Q: What is the target, and where does the antibody sit on it?

A: It is an Immunity protein 35 domain-containing protein from Kitasatospora. The site spans helices, strands and loops, mixing hydrophobic and charged side chains. All structures and binding effects here are model predictions, not experimental findings.

Q: The target sequence is: MLSRSEAHDRAKEFLDQHYVNDPMTIVLQPELTAEHDWAWAVRFDSQEHLDTGDIFKAPFNRLLIVPKDGSPVHLAPTGFTMDQTAHYLGTGEHPGQQTEG

The starting Fv, numbered sequentially along each chain, is: VH: EVQLQQSGAELVRPGALVKLSCKASGFTISKYAMHWVKQRPEQGLELIGWISTDSGKTIYDPKFQDKASITADTSSNTAYLQLSSLTSEDTAVYYCARNKRPTGLYWGQGTTLTVSS VL: DIKMTQSPSSMSASLGESVTITCKASRDIWFDLSWYQQKPWKSPKTLIYYGKFLADGVPSRFSGSGSGQDYSLTISSLESDDTATYYCLQTDGELFTFGSGTKLELK

Co-folded model of the target and the binder:
Amino acid sequence: MLSRSEAHDRAKEFLDQHYVNDPMTIVLQPELTAEHDWAWAVRFDSQEHLDTGDIFKAPFNRLLIVPKDGSPVHLAPTGFTMDQTAHYLGTGEHPGQQTEG
Amino acid sequence: EVQLQQSGAELVRPGALVKLSCKASGFTISKYAMHWVKQRPEQGLELIGWISTDSGKTIYDPKFQDKASITADTSSNTAYLQLSSLTSEDTAVYYCARNKRPTGLYWGQGTTLTVSS
Amino acid sequence: DIKMTQSPSSMSASLGESVTITCKASRDIWFDLSWYQQKPWKSPKTLIYYGKFLADGVPSRFSGSGSGQDYSLTISSLESDDTATYYCLQTDGELFTFGSGTKLELK
């Protein structure tokens, strides 16, 4: 089970690789990390967006999911509705498994 | 020290055009998104839009798309809001604001616009 | 565009009481919500950013909470200086959206 600190290390490794050829300066926002039963939700941004407030300088996705069991780090899916994202973070279930609510 | 100094109060006739200014000191606007916000008497705050001063790209709330024009002149360190075809609905206080995360908007003192026949 | 539903629109409270103001976003805004205080004839002032962090110089009797779509501002131990209008602002989208405001009056 990954600790909060280990989750941040895994997130940094993923982001360094994912944005290796991008001119954006990617930074973690560890103060916004949220713990869920199966994963850490880790927020990140670009320093350029933080410094300027210009969202056109921000990464499109700013949320990483870091499974506690060491499964691959991945960006939060952009196609999820708000309810689907909440269910995924709470349960680990993809949208086809959610109860109607 | 950081300041946003807005132009003085305006009294204008319906149908006119007005250009409000927002001069920055203590920082260079060319690095920041600059926002304009409208506040009518007894109504809340409404975003008009903002400008990316780096690229010159502007984004407007649809309500203001045909009403407002936001520009910036980096050589004078000044942002502008132009309002056209003025009606009594445009009577309001107009704020400029610098956006900087995480603490958000830093506001000018506001400019009162009165549209009176 | 992200719609913000703020409630209540107004309230009265006594000194020393605690009040809570709520905002609901039309989608998850990932803690990109700020709370502002505006006194008559003044520019708005930041109270809370990222849903829960106090801005510099803001008394600790102000607190923010919430996540996802649902956020709250709580003002404990009300003082007369708290008479103001309070606004939430979402900052996750390309266009920022204010809540409609809550006018707080002390009895």

The first candidate combines VH Y32W and D54Y. Tyr32 rests on target Thr52, and VH Asp54 forms a salt bridge with target Lys57. What happens to binding?

A: It likely drops sharply, and no reliable pose emerges. Lost charge pairing or added bulk could be responsible.

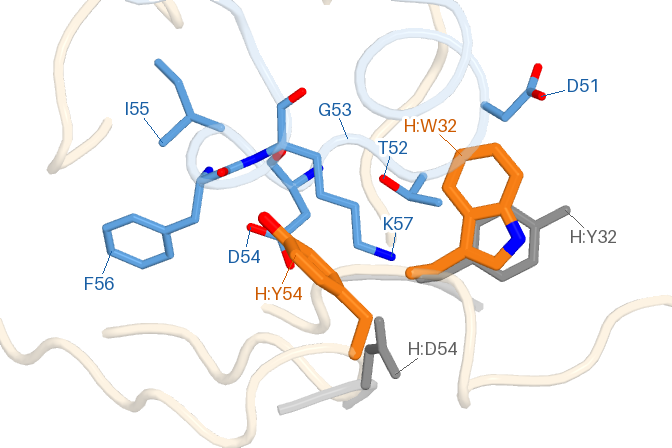
VH Y32W and D54Y overlaid on the parent pose near target Thr52 and Lys57, with old side chains gray, new ones orange and target residues blue. These views use one predicted model apiece and draw its polar contacts as dashes; the text goes by what most predictions agree on, which may be fewer bonds.

Q: Next come VH Y32R, again beside target Thr52, and VL W30F. Trp30 lies against target Arg43, Leu63, Thr85 and Leu89. Should I expect binding to change?

A: Yes, the prediction is much worse, with no dependable pose. Phenylalanine may underfill the tryptophan's site, though the arginine could equally be at fault.

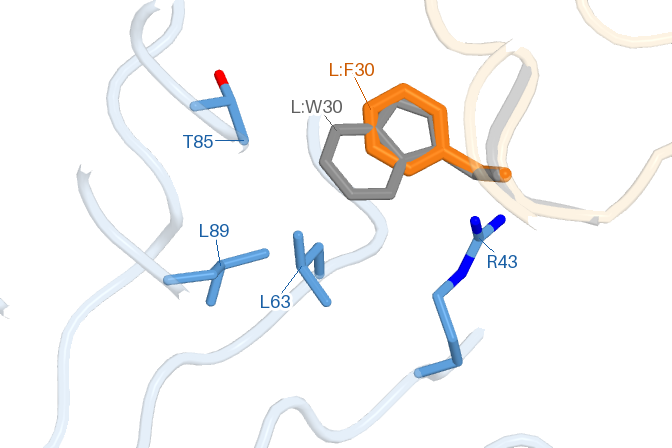
VL W30F overlaid on the parent pose among target Arg43, Leu63, Thr85 and Leu89.

Q: VL Arg27 touches target Met82. What does R27M do to affinity?

A: Predicted affinity holds steady. Methionine keeps that contact, so the charge seems dispensable. The parent sequence stays.

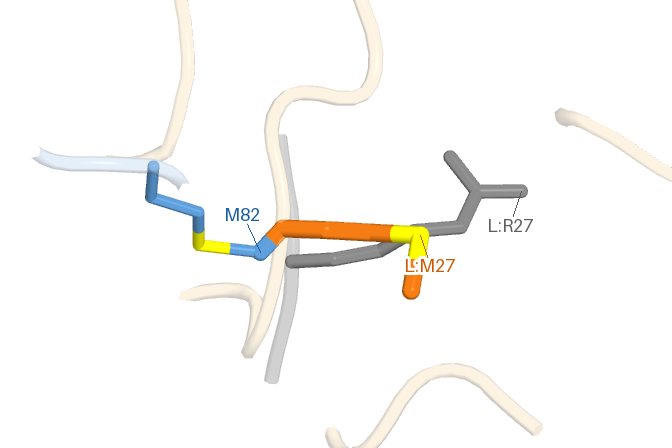
VL R27M beside target Met82.

Q: VH Ala33 hydrogen-bonds to target Thr52, backbone to backbone, and VL Asp92 forms a salt bridge with target Arg62. Does VH A33L with VL D92R gain or lose affinity?

A: It likely loses a great deal, and the pose is uncertain. Leucine may crowd the close backbone approach, while arginine could repel Arg62.

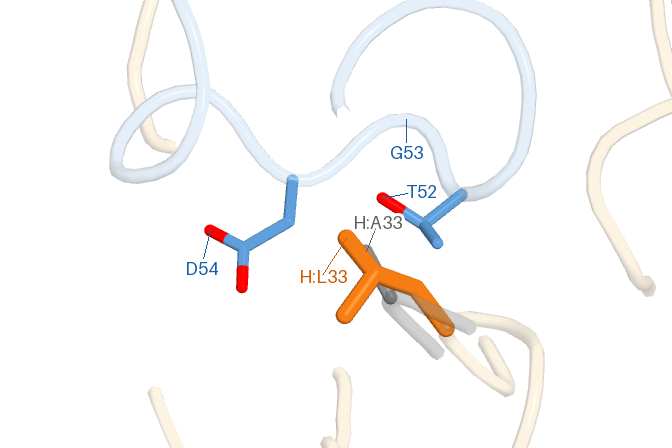
VH A33L near target Thr52, Gly53 and Asp54.

Q: VH Y32F alters the ring on target Thr52, and VL K52Y replaces a lysine grazing target Glu31. Is the pair likely to be harmful?

A: Yes, likely very harmful, with no trustworthy pose. All three replacements of Tyr32 fare badly, suggesting that it matters, but each comes with a second mutation.

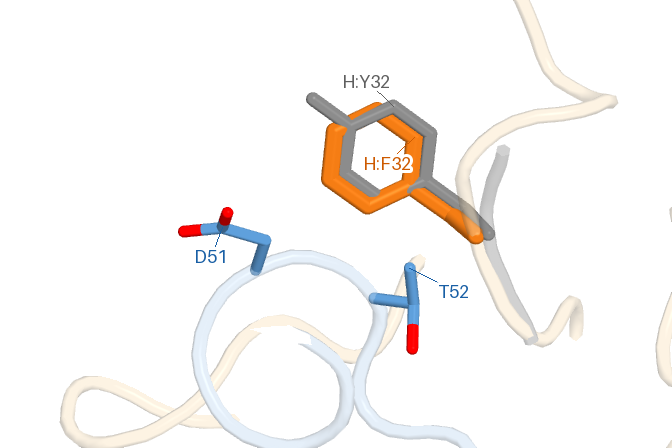
VH Y32F overlaid on the parent pose near target Asp51 and Thr52.

Q: Back at VL Arg27, against target Met82, what happens with R27L?

A: Binding likely stays put. Leucine also touches Met82, so the position appears tolerant. The parent sequence is unchanged.

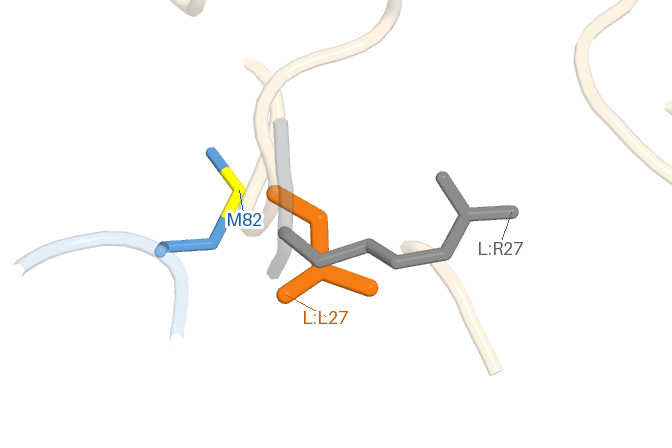
VL R27L beside target Met82.

Q: VH Lys100 brushes target Leu50 and Asp51. VL Tyr50 hydrogen-bonds to target Gln29 and rests on Leu32. Should VH K100N with VL Y50F leave binding intact?

A: No, binding is predicted to worsen, and the pose is unresolved. Phenylalanine lacks the hydroxyl that presumably reaches Gln29, though losing the lysine may contribute.

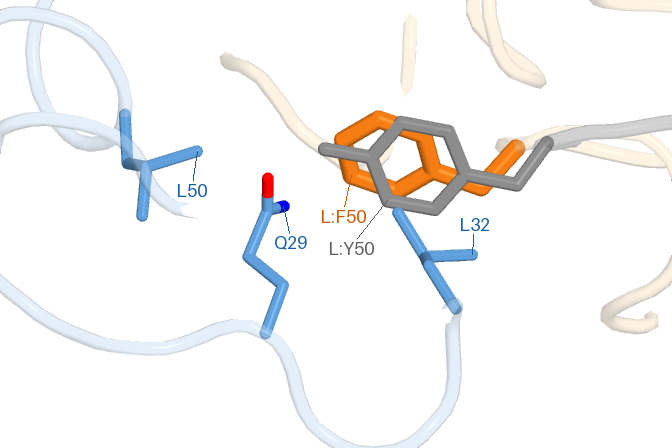
VL Y50F near target Gln29, Leu32 and Leu50.

Q: VL Asp92 pairs with target Arg62, and VL Glu94 lies on target Ile55 and Phe56. What do D92Y and E94R do to affinity?

A: They raise predicted affinity, and both enter the parent sequence. Tyr92 gives up the salt bridge but packs on Arg62, keeping the backbone hydrogen bond, and Arg94 still covers Ile55 and Phe56. An unfavorable approach between VH Arg101 and Arg62 also disappears, as does VL Trp30's packing on target Arg43. An aromatic ring plausibly suits arginine's flat face, but neither mutation can take sole credit.

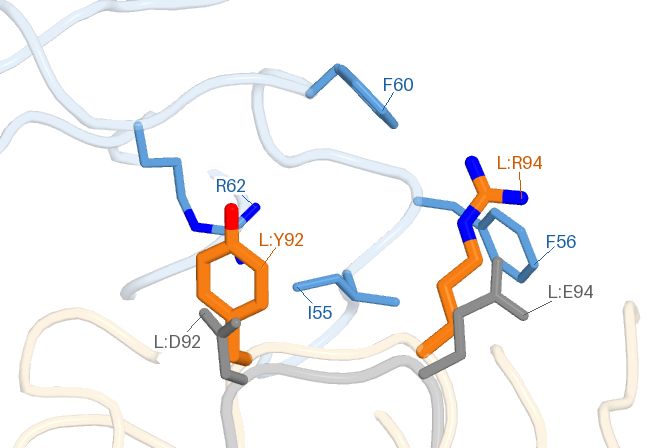
VL D92Y and E94R near target Ile55, Phe56 and Arg62.

Q: VH Ser52 hydrogen-bonds to target Asp54, and VL Tyr50 to target Gln29. Does VH S52G with VL Y50E gain or lose?

A: It likely loses heavily. Both hydrogen bonds vanish, and Glu50 sits near target Glu31, where like charges probably repel.

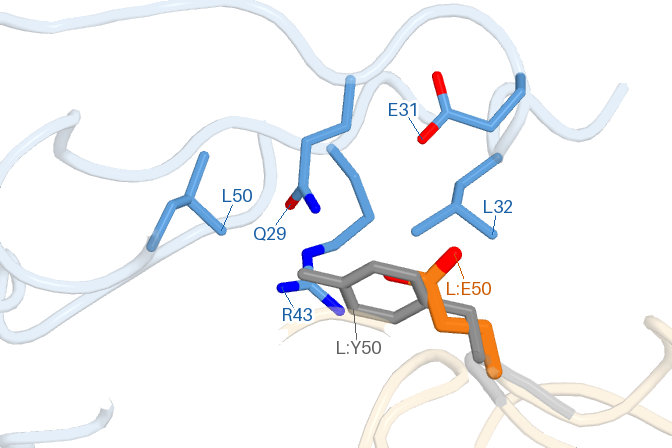
VL Y50E near target Gln29, Glu31 and Leu32.

Q: VH S52N changes the same serine, and VL D32E lengthens an aspartate that bridges target Arg43 and Arg62. Is that harmful?

A: Likely severely so, with no convincing pose. Glutamate keeps the charge, so reach may matter between the arginines, or asparagine may fit poorly.

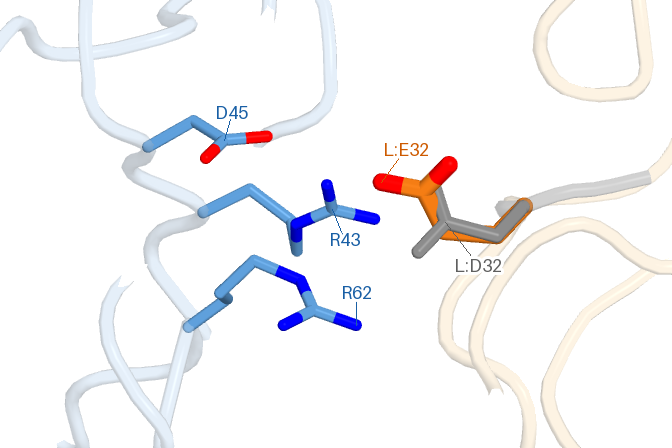
VL D32E overlaid on the parent pose near target Arg43 and Arg62.

Q: VL Phe31 and Tyr50 both lie on target Leu32, with Tyr50 also bonded to Gln29. What happens with F31M and Y50R?

A: Binding likely falls steeply, and no clear pose remains. Removing both rings may leave Leu32 poorly covered.

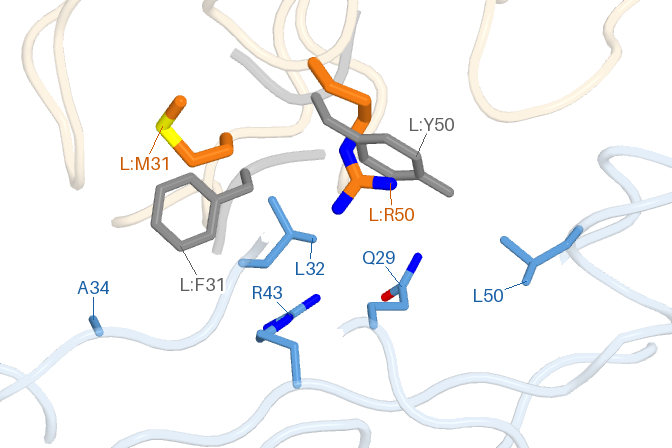
VL F31M and Y50R near target Gln29, Leu32 and Arg43.

Q: VH Thr53 has no consistent target contact, and VL Asp28 only skims target Met82 and Thr85. Should VH T53P with VL D28P change binding?

A: Yes, for the better, according to the prediction, and both are kept. Pro53 meets target Asp54 and Pro28 meets Thr85, while VL Gln69 gains a hydrogen bond to Thr85 and VL Trp30 packs on target Leu89. The prolines may stiffen their loops in useful shapes, though their separate effects are unknown.

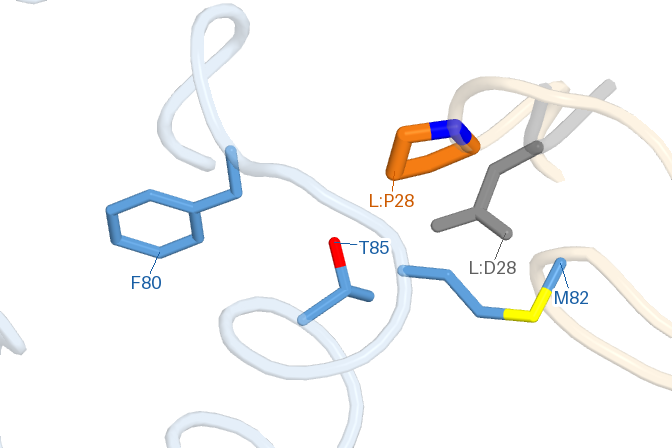
VL D28P near target Phe80, Met82 and Thr85.

Q: VH Asn99 touches target Gly53 and hydrogen-bonds to its backbone. What does N99H do?

A: It raises predicted affinity and joins the parent sequence. Histidine bonds to the backbone of target Leu50 and packs on Thr52 and Gly53. VH Arg101 trades its packing on target His49 and Leu50 for a salt bridge with Asp51, and no longer sits near Arg43. A polar ring probably suits this spot by both filling space and bonding to exposed backbone.

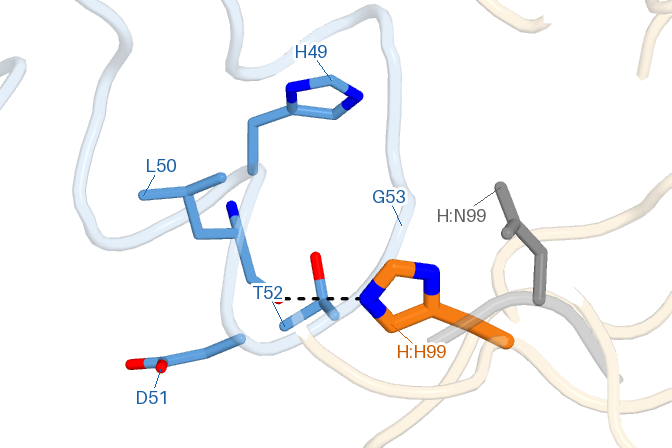
VH N99H beside target Leu50, Asp51, Thr52 and Gly53.

Q: VL Phe31 now touches target Leu32 and Arg43. Does F31Y gain or lose?

A: Likely neither, so it is not kept. Tyrosine swaps Leu32 for target Leu63, and VL Trp30 gains a hydrogen bond to the backbone of target Pro77. The trade appears even.

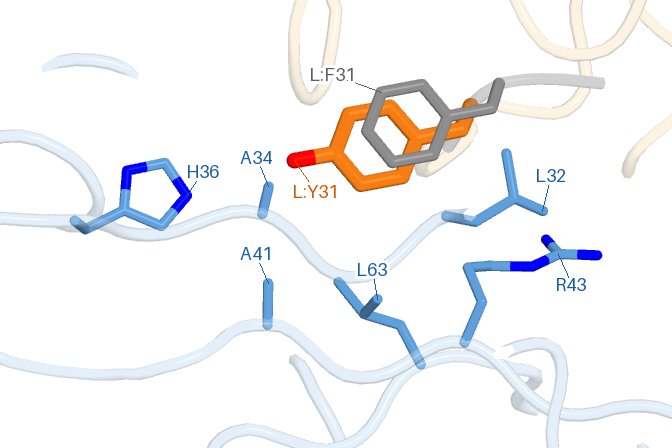
VL F31Y near target Leu32, Arg43 and Leu63.

Q: VH Trp50 lies across target Asp54, Ile55 and Phe56. Is W50L likely to be harmful?

A: No, it is likely beneficial, and it is carried forward. Leucine touches only Ile55, and VH Ser52 loses its bond to Asp54, but VH Ile59 now reaches Ile55 and VH Pro53 reaches target Thr52. The smaller side chain may let its neighbors settle closer.

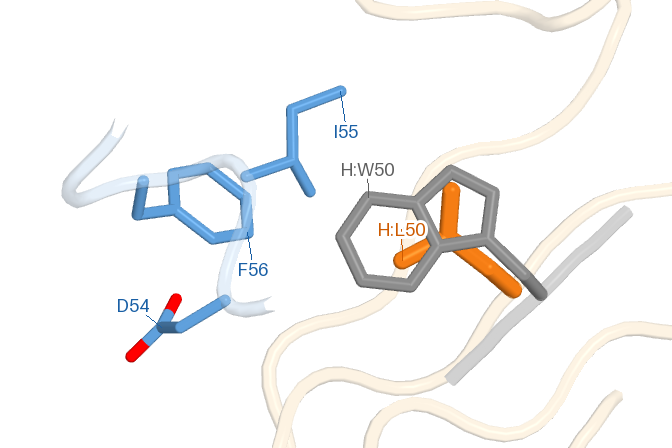
VH W50L near target Asp54, Ile55 and Phe56.

Q: VH Pro53 rests on target Thr52 and Asp54. What happens with P53K?

A: Binding likely goes down. Lysine finds no lasting contact. VH Ser52 and Ser55 gain hydrogen bonds to Asp54, but VH Leu50 and Ile59 lose target Ile55, and Ser52 loses Phe56. Proline's packing seems worth more than those bonds.

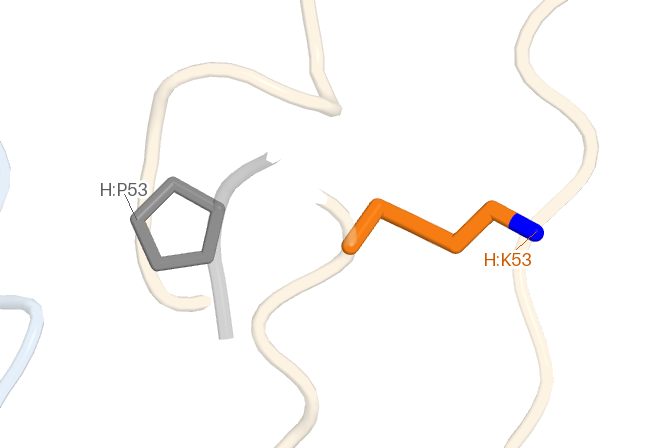
VH P53K with the parent overlaid on the new pose and no target residue close enough to draw.

Q: Which design is best overall?

A: The one carrying VH W50L, T53P and N99H with VL D28P, D92Y and E94R. It is predicted to bind far better than the start, with a confidently modelled interface.

Its sequence is: VH: EVQLQQSGAELVRPGALVKLSCKASGFTISKYAMHWVKQRPEQGLELIGLISPDSGKTIYDPKFQDKASITADTSSNTAYLQLSSLTSEDTAVYYCARHKRPTGLYWGQGTTLTVSS VL: DIKMTQSPSSMSASLGESVTITCKASRPIWFDLSWYQQKPWKSPKTLIYYGKFLADGVPSRFSGSGSGQDYSLTISSLESDDTATYYCLQTYGRLFTFGSGTKLELK

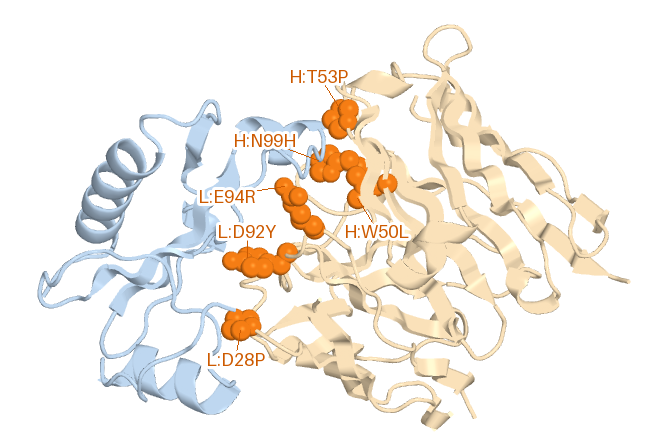
The final complex, with the target pale blue, the binder pale orange and mutated side chains as orange spheres.

Q: What does this target want from a binder?

A: Along target Leu50 to Phe56, the predictions favor a close fit: histidine at VH 99, proline at VH 53, leucine over tryptophan at VH 50, and the original Tyr32 and Ala33. In VL, they favor tryptophan at 30 against target Leu63, Thr85 and Leu89, rings at 31 and 50 by Leu32, and aspartate at 32 between Arg43 and Arg62. Tyr92 with Arg94 is preferred, as is Pro28 alongside the VH proline, while VL 27 is permissive.

They disfavor lysine at VH 53. On the weaker evidence of paired mutations, they also disfavor acid near target Glu31, positive charge facing Arg62, bulk at VH 33 and losing the hydroxyl of VL Tyr50.